# A minibinder against a Patescibacteria STAS domain protein

The binder covered a long stretch of its target, a STAS domain-containing protein from the Patescibacteria group. This surface ran from a patch of serines and arginines, across a partly hydrophobic helix, to a proline-rich loop and a short helix near the C-terminus.

Target sequence: MKIYKDQDSTIINAAELLATIISSRDVADVLETEIKKADSKSVVLDFDNVKFISRSAAHALLLLKDKLKNKFWHKTDMSFINANKDVLEMLRIVAANRAYPKNEKPDFNPEKIDINSLLEETPV

The starting design had 80 residues in three helices: SELKEKVIALLKELEEDIERGELTAFVFEVQWMFFLKLIKEFKTYKFKSKEEMKEIVRLRKEFHDKFFKEFDKFMKKANN

Modelled complex:
């Protein structure tokens, strides 16, 4: 069931409403439309069966969460449940950066990978 | 395939960030971290065919080349 509503609370299944691999920042628009229809004080976004969320999609969801909480009218509190390890990690990384942004050059030094060497090492 | 979809998502996201001019230190760090996770996942993934494997390898190469092209430009600006 994609959406379940009980009085002032709504549960939205992210995999069914959006995708099992959530990779577009446009997903926030789809979600916001459904949240406005439900007009609930509390929305729970259920990540059951979501395998992956991209950085840009995670950022868009967190922006939406803040937008809904800071509305003058029809404030909505959005929470996330059942995120697997990868989804939770992405949400936490993006949330941390929003709270404490890095505004310097990267403190990591990525090394180029010999992509052809990876081909030779991969069994089929 | 789930792995192919993840690589496509990563590549498309990089292309969008380039177009929007939104490449920051944070973006590079997260994209690289996740690319390495996909490389590791590739080593244990059961491919349905050689064609699937070759397509994923091609997409990984495309991401890698674009990533370093943009990262090198970014680091030159940051060091000025």
């Amino acid at each position: 069931m994609k959406i379940y509503k009980d009085q002032d609370s709504t549960i939205i299944n992210a995999a069914e409403l959006l995708a099992t691999i959530i990779s577009s920042r446009d997903v926030a628009d789809v979600l916001e439309t459904e949240i406005k229809k439900a007009d609930s004080k509390s929305v729970v976004l259920d990540f059951d069966n979501v395998k992956f969320i991209s950085r840009s999609a995670a950022h868009a969801l967190l922006l939406l969460k803040d937008k809904l909480k800071n509305k003058f009218w029809h404030k909505t509190d959005m929470s996330f449940i059942n995120a697997n390890k990868d989804v939770l990690e992405m949400l936490r990384i993006v949330a941390a950066n929003r709270a404490y942004p890095k505004n310097e050059k990267p403190d990591f030094n990525p090394e180029k990978i010999d992509i052809n060497s990876l081909l030779e090492e991969t069994p089929v | 395939s789930e792995l192919k979809e993840k690589v496509i998502a990563l590549l498309k996201e990089l292309e969008e960030d380039i177009e929007r001019g939104e490449l920051t230190a944070f973006v590079f760090e997260v994209q690289w971290m996740f690319f390495l996770k996909l490389i590791k996942e590739f080593k244990t993934y059961k491919f349905k065919s050689k064609e699937e494997m070759k397509e994923i390898v091609r997409l990984r190469k495309e991401f890698h080349d674009k990533f370093f092209k943009e990262f090198d430009k970014f680091m030159k600006k940051a060091n000025n």

Binder helix 1 lay against target Arg25, Phe52 and Arg55. Helix 2 crossed target Met90, Ile93 and Phe108, and helix 3 followed the target's tail from Lys105 to Val124. All structures, and every verdict on whether binding rose, fell or held, were computed rather than measured. Each candidate was made from the working design, the best one up to that point.

## Candidate 1

Predicted affinity with serine in place of Leu11 and lysine in place of Met53 was essentially unchanged. Neither residue at position 11 touched the target steadily. Met53 had rested on target Val124; lysine kept that contact and added backbone hydrogen bonds to target Leu119 and Thr122. The pair brought no net benefit and was dropped.

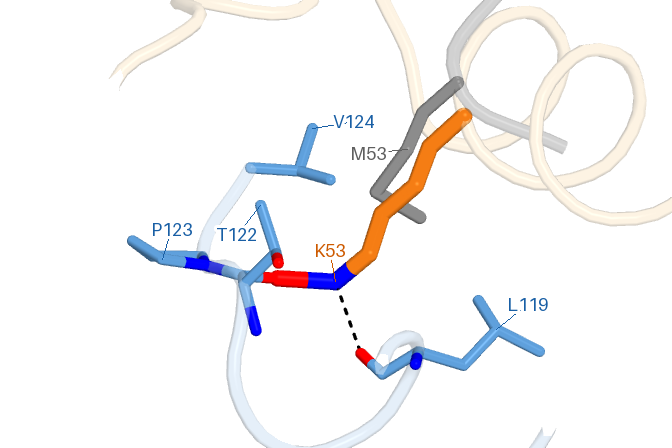
Lysine (orange) in place of Met53 (gray), with target Leu119, Thr122, Pro123 and Val124 in blue. Throughout, dashed lines are the polar contacts of just the one model drawn; some don't hold up in repeat predictions, and the text doesn't count them.

## Candidate 2

There was reason to expect that leucine in place of Val30 made binding far weaker. Valine had sat against target Arg55 and Met90. Leucine traded Met90 for target Ile93, and salt bridges to target Lys102 and Asp86 disappeared elsewhere. The longer side chain probably disturbed the seating of helix 2. Valine stayed.

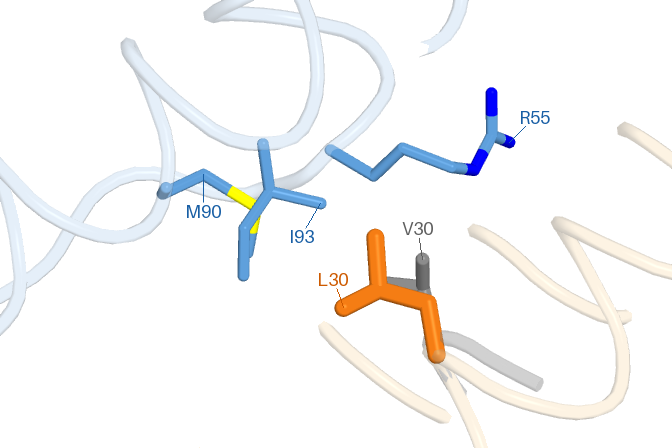
Leucine in place of Val30, with target Arg55, Met90 and Ile93.

## Candidate 3

Tryptophan in place of Glu13, with isoleucine in place of Phe34, appeared severely detrimental to predicted binding. Glu13 had formed a salt bridge with target Arg55 and hydrogen bonds to it and to target Ser56, while Phe34 had lain against target Phe52 and Met90. The candidate could not be placed reliably on the target, so its contacts and the swap responsible were unknown. Neither swap was kept.

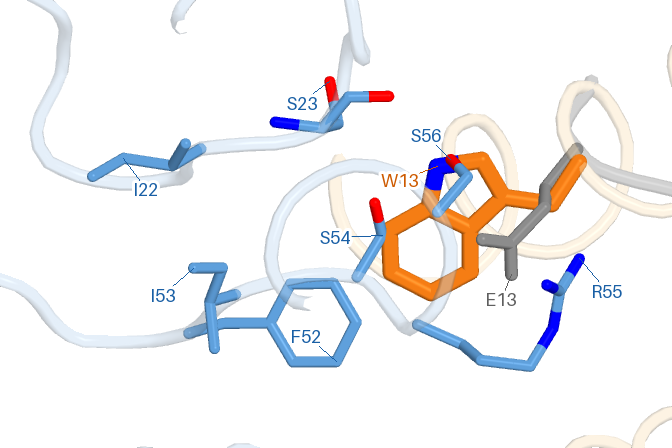
Tryptophan in place of Glu13, laid onto the earlier design's pose, with target Ser23, Phe52, Arg55 and Ser56.

## Candidate 4

With glutamate in place of Ala9 and serine in place of Glu22, the binder was predicted to grip far worse. Alanine had only brushed target Ser23 and Phe52; glutamate pressed against them and target Ser54, hydrogen-bonding to Ser23. Position 22 lost a glancing contact with target Arg25. Crowding or partial burial of the new charge may have been costly, though neither swap was tried alone. Both were discarded.

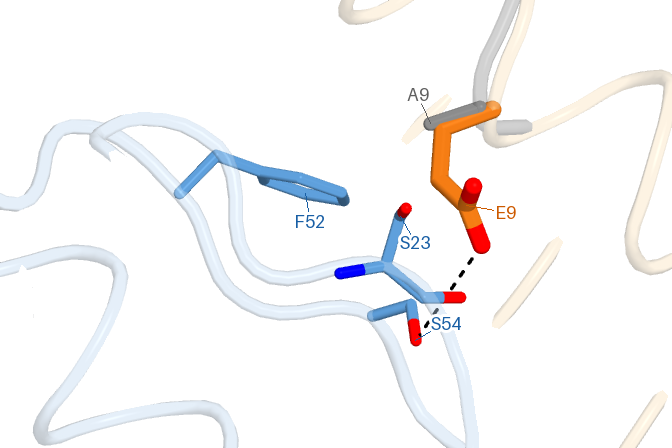
Glutamate in place of Ala9, with target Ser23, Phe52 and Ser54.

## Candidate 5

Computed affinity with leucine in place of both Lys50 and Arg60 improved. Leu50 held target Val124 more loosely than lysine had, and Leu60 merely grazed target Ile115 and Leu118, where arginine had grazed the latter. However, binder Phe35, Phe42 and Met53 gained packing against target Ile115, Leu118 and Leu119, respectively. Less charge nearby may have let this hydrophobic helix settle in, outweighing lost contacts with target Met90 and Asp86. This became the working design.

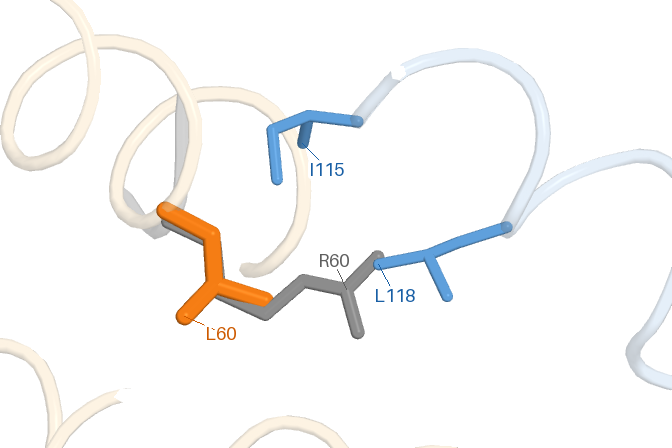
Leucine in place of Arg60, with target Ile115 and Leu118.

## Candidate 6

Lysine in place of Glu22 and serine in place of Phe42 were expected to make binding neither appreciably stronger nor weaker. Glu22 had by now paired with target Arg25, and Phe42 had covered target Leu118 and Thr122. Neither replacement made a steady contact, although binder Lys37 regained its salt bridge to target Asp86, perhaps compensating. The working design stood.

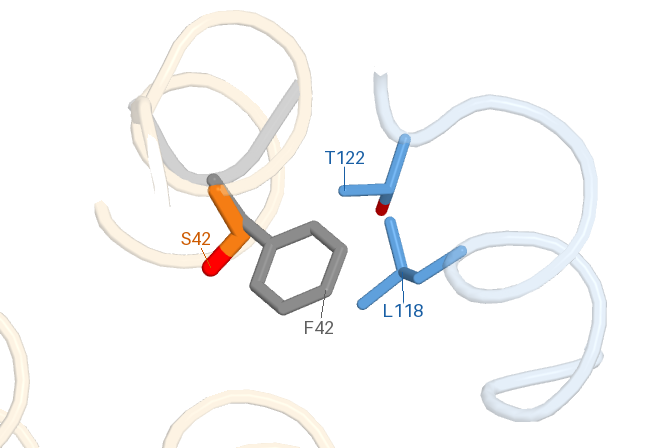
Serine in place of Phe42, with target Leu118 and Thr122.

## Candidate 7

Serine in place of Arg20 appeared inconsequential for modelled binding. The arginine had leaned on target Arg25, bringing like charges together. Serine removed both the repulsion and the packing, effects that may have cancelled. It was not adopted.

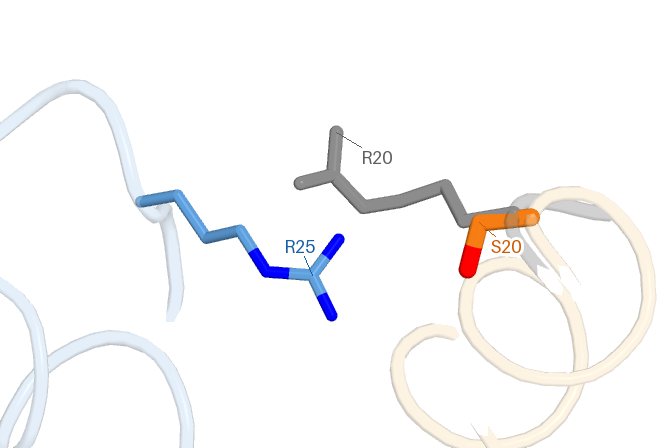
Serine in place of Arg20, with target Arg25.

## Candidate 8

With histidine in place of Ala9 and valine in place of Phe71, the predicted grip was worse. Histidine hydrogen-bonded to target Ser23, which alanine had only skimmed. Phe71 had spanned target Pro106, Phe108 and Pro110, and valine held none of them. Aromatic rings stack well on prolines, so that loss was a plausible cause, as was added bulk at position 9. Neither swap went forward.

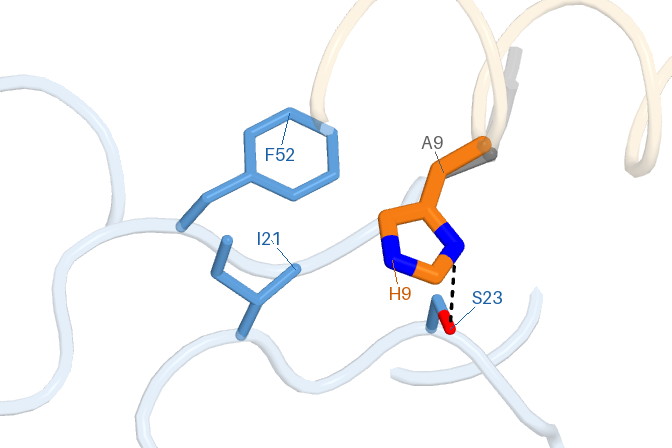
Histidine in place of Ala9, with target Ile21, Ser23 and Phe52.

## Candidate 9

Predicted affinity with aspartate in place of Arg20 and tyrosine in place of Lys37 was reduced. Aspartate turned the repulsion with target Arg25 into a salt bridge. Tyrosine gave up lysine's bridge to target Glu89 and scarcely reached target Asp86. A positive charge facing that acidic pair may have mattered more than the new bridge. Both swaps were left behind.

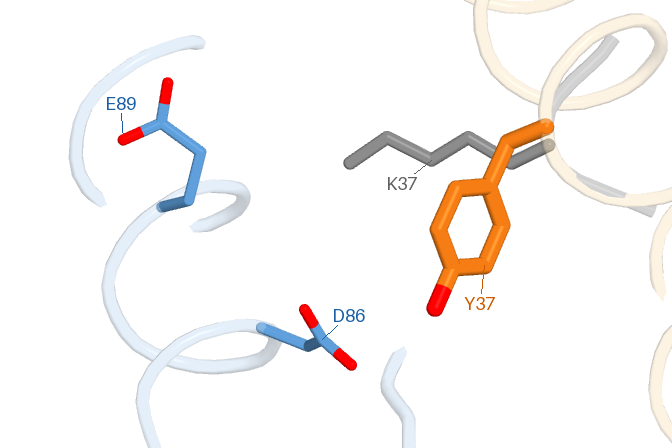
Tyrosine in place of Lys37, with target Asp86 and Glu89.

## Candidate 10

There was reason to expect that phenylalanine in place of Leu50 and tyrosine in place of Met75 left binding about as strong. Phe50, like leucine, only skirted target Val124, adding a faint touch on target Leu119. Tyr75 met target Pro106 less closely than methionine had. The rings found no firmer purchase and were not retained.

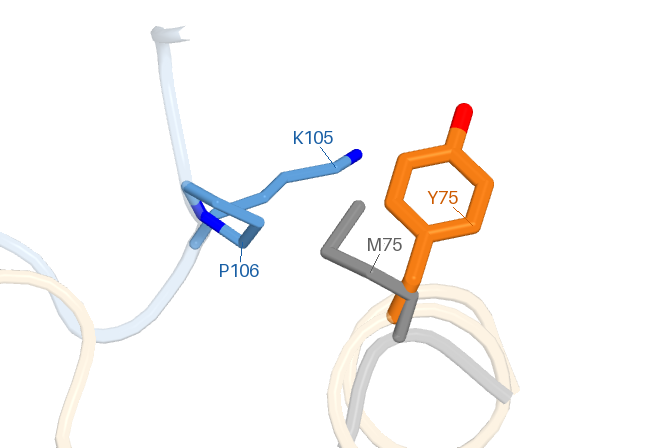
Tyrosine in place of Met75, with target Lys105 and Pro106.

## Candidate 11

Glutamate in place of Phe68 and aspartate in place of Ala78 appeared to matter little for computed binding. Phe68 had rested on target Pro110 and Lys112, whereas glutamate hardly reached the lysine. Asp78 lay against target Lys105 as alanine had, and neither acid formed a salt bridge. New packing elsewhere along this target loop may have offset the losses. The working design was unchanged.

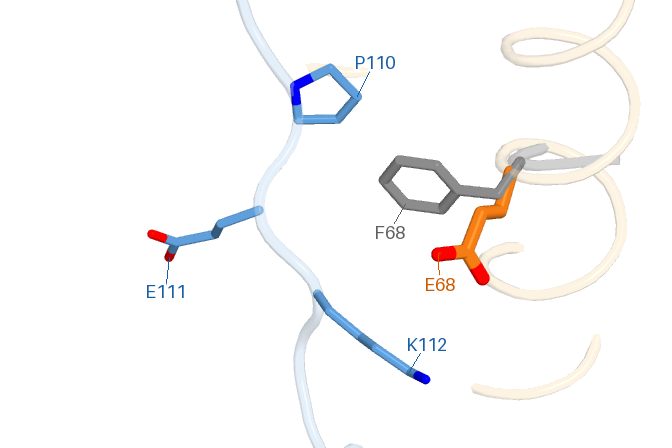
Glutamate in place of Phe68, with target Pro110, Glu111 and Lys112.

## Candidate 12

With tryptophan in place of Glu5 and valine in place of Lys6, the binder was predicted to grip about the same. Tryptophan engaged target Ile21 less than glutamate had, while valine nestled against target Ile21 and Phe52, which lysine had touched only lightly. Packing seemed simply to shift between neighbours, and the swaps were set aside.

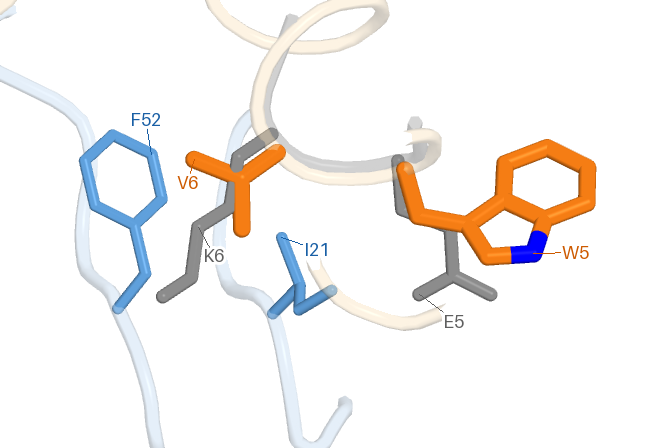
Tryptophan in place of Glu5 and valine in place of Lys6, with target Ile21 and Phe52.

## Candidate 13

Modelled affinity with threonine in place of Glu13 improved. Glutamate's salt bridge and hydrogen bonds at target Arg55 and Ser56 gave way to simple packing against Arg55. Binder Lys6 and Ala9 closed onto target Lys51 and Phe52, though binder Asp17 lost its bridge to target Arg25. A compact, neutral side chain may have let helix 1 sit better while avoiding the cost of stripping water from a carboxylate. Threonine entered the working design.

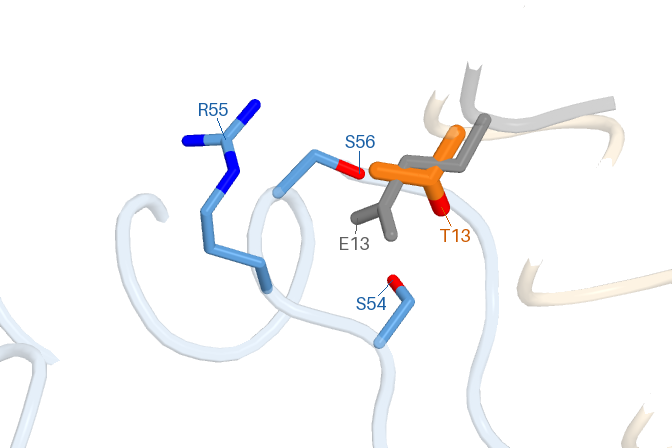
Threonine in place of Glu13, with target Ser54, Arg55 and Ser56.

## Candidate 14

Lysine in place of Arg20 and phenylalanine in place of Leu38 were expected to make binding stronger. Leu38 had made no steady contact, but phenylalanine reached target Phe52. Lys20 remained near the like charge of target Arg25 without pressing on it as arginine had, and binder Asp17 recovered its bridge to that residue. Either the aromatic contact or the restored pairing could have helped. Both swaps were carried forward.

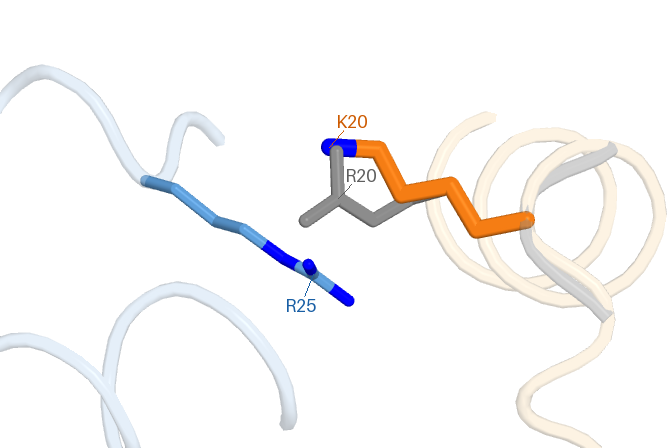
Lysine in place of Arg20, with target Arg25.

## Candidate 15

Glutamate in place of Thr13 and arginine in place of Leu60 appeared detrimental to predicted binding. Where threonine had sat lightly, glutamate rebuilt its polar network with target Arg55 and Ser56. Arg60, like leucine, only brushed the target's last helix, but binder Phe35 and Phe42 lost their hold on target Ile115 and Leu118. Those contacts had arrived in candidate 5, suggesting that Leu60 supported them. Both reversions were rejected.

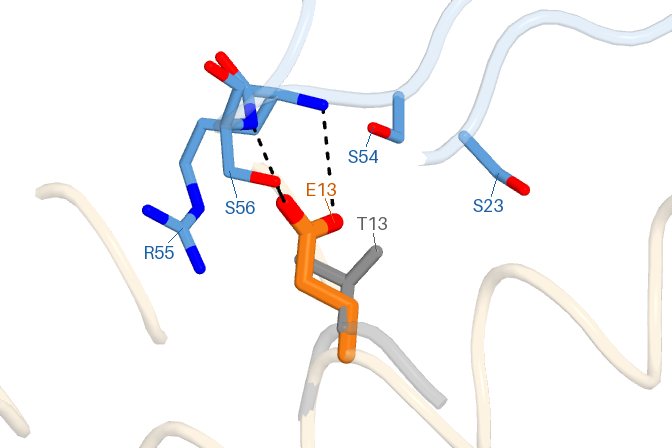
Glutamate in place of Thr13, with target Ser23, Ser54, Arg55 and Ser56.

## Candidate 16

With glutamine in place of Asn79, the computed grip was about the same. Asparagine had been in marginal contact with target Lys105, and glutamine had no steady partner, so this helix tip probably contributed little. Asparagine stayed.

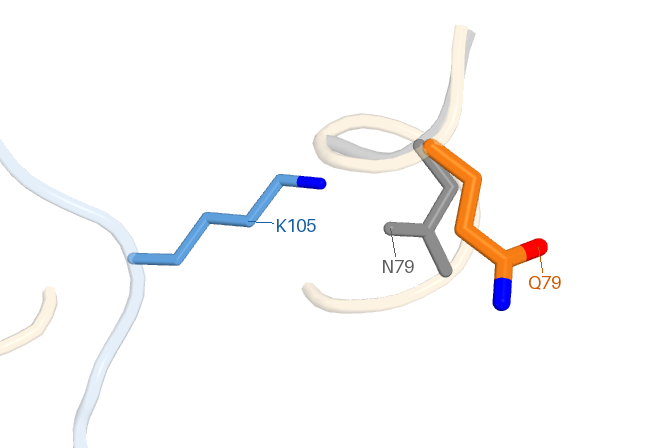
Glutamine in place of Asn79, with target Lys105.

## The best design

Candidate 14 was best overall, predicted to bind far better than the starting design and with a confidently modelled interface. It carried Thr13, Lys20, Phe38, Leu50 and Leu60.

Its sequence: SELKEKVIALLKTLEEDIEKGELTAFVFEVQWMFFLKFIKEFKTYKFKSLEEMKEIVRLLKEFHDKFFKEFDKFMKKANN

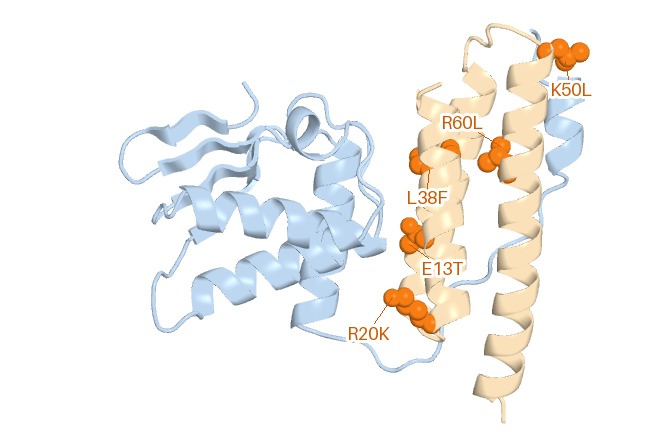
The final complex, with the target pale blue, the binder pale orange and side chains that differ from the start as orange spheres.

## What this target wants

The predictions favored a long hydrophobic face edged with complementary charges. Binder Phe26, Val30, Met33 and Phe34 covered the area around target Arg55, Met90 and Ile93, with Phe38 extending that face to target Phe52. Binder Phe28, Trp32, Phe67 and Phe71 offered aromatic rings to the target's Pro106–Pro110 loop. At the edges, binder Asp17 paired with target Arg25 and Arg55, and binder Lys37 with target Asp86 and Glu89. Many of these positions were never varied, so their importance was inferred from contacts.

The clearest preferences, from single swaps, were for compact binder side chains beside target Arg55: threonine over glutamate at 13 and valine over leucine at 30. Paired swaps pointed, less certainly, to alanine at 9, phenylalanine at 38, and leucines at 50 and 60 near the target's hydrophobic tail.

The predictions argued against enlarging position 30 and, more tentatively, against bulk at 9 or 13 and against losing the charge at 37 or the ring at 71. Extra hydrogen bonds and salt bridges were an unreliable guide, since several candidates gained them while predicted binding held level or fell.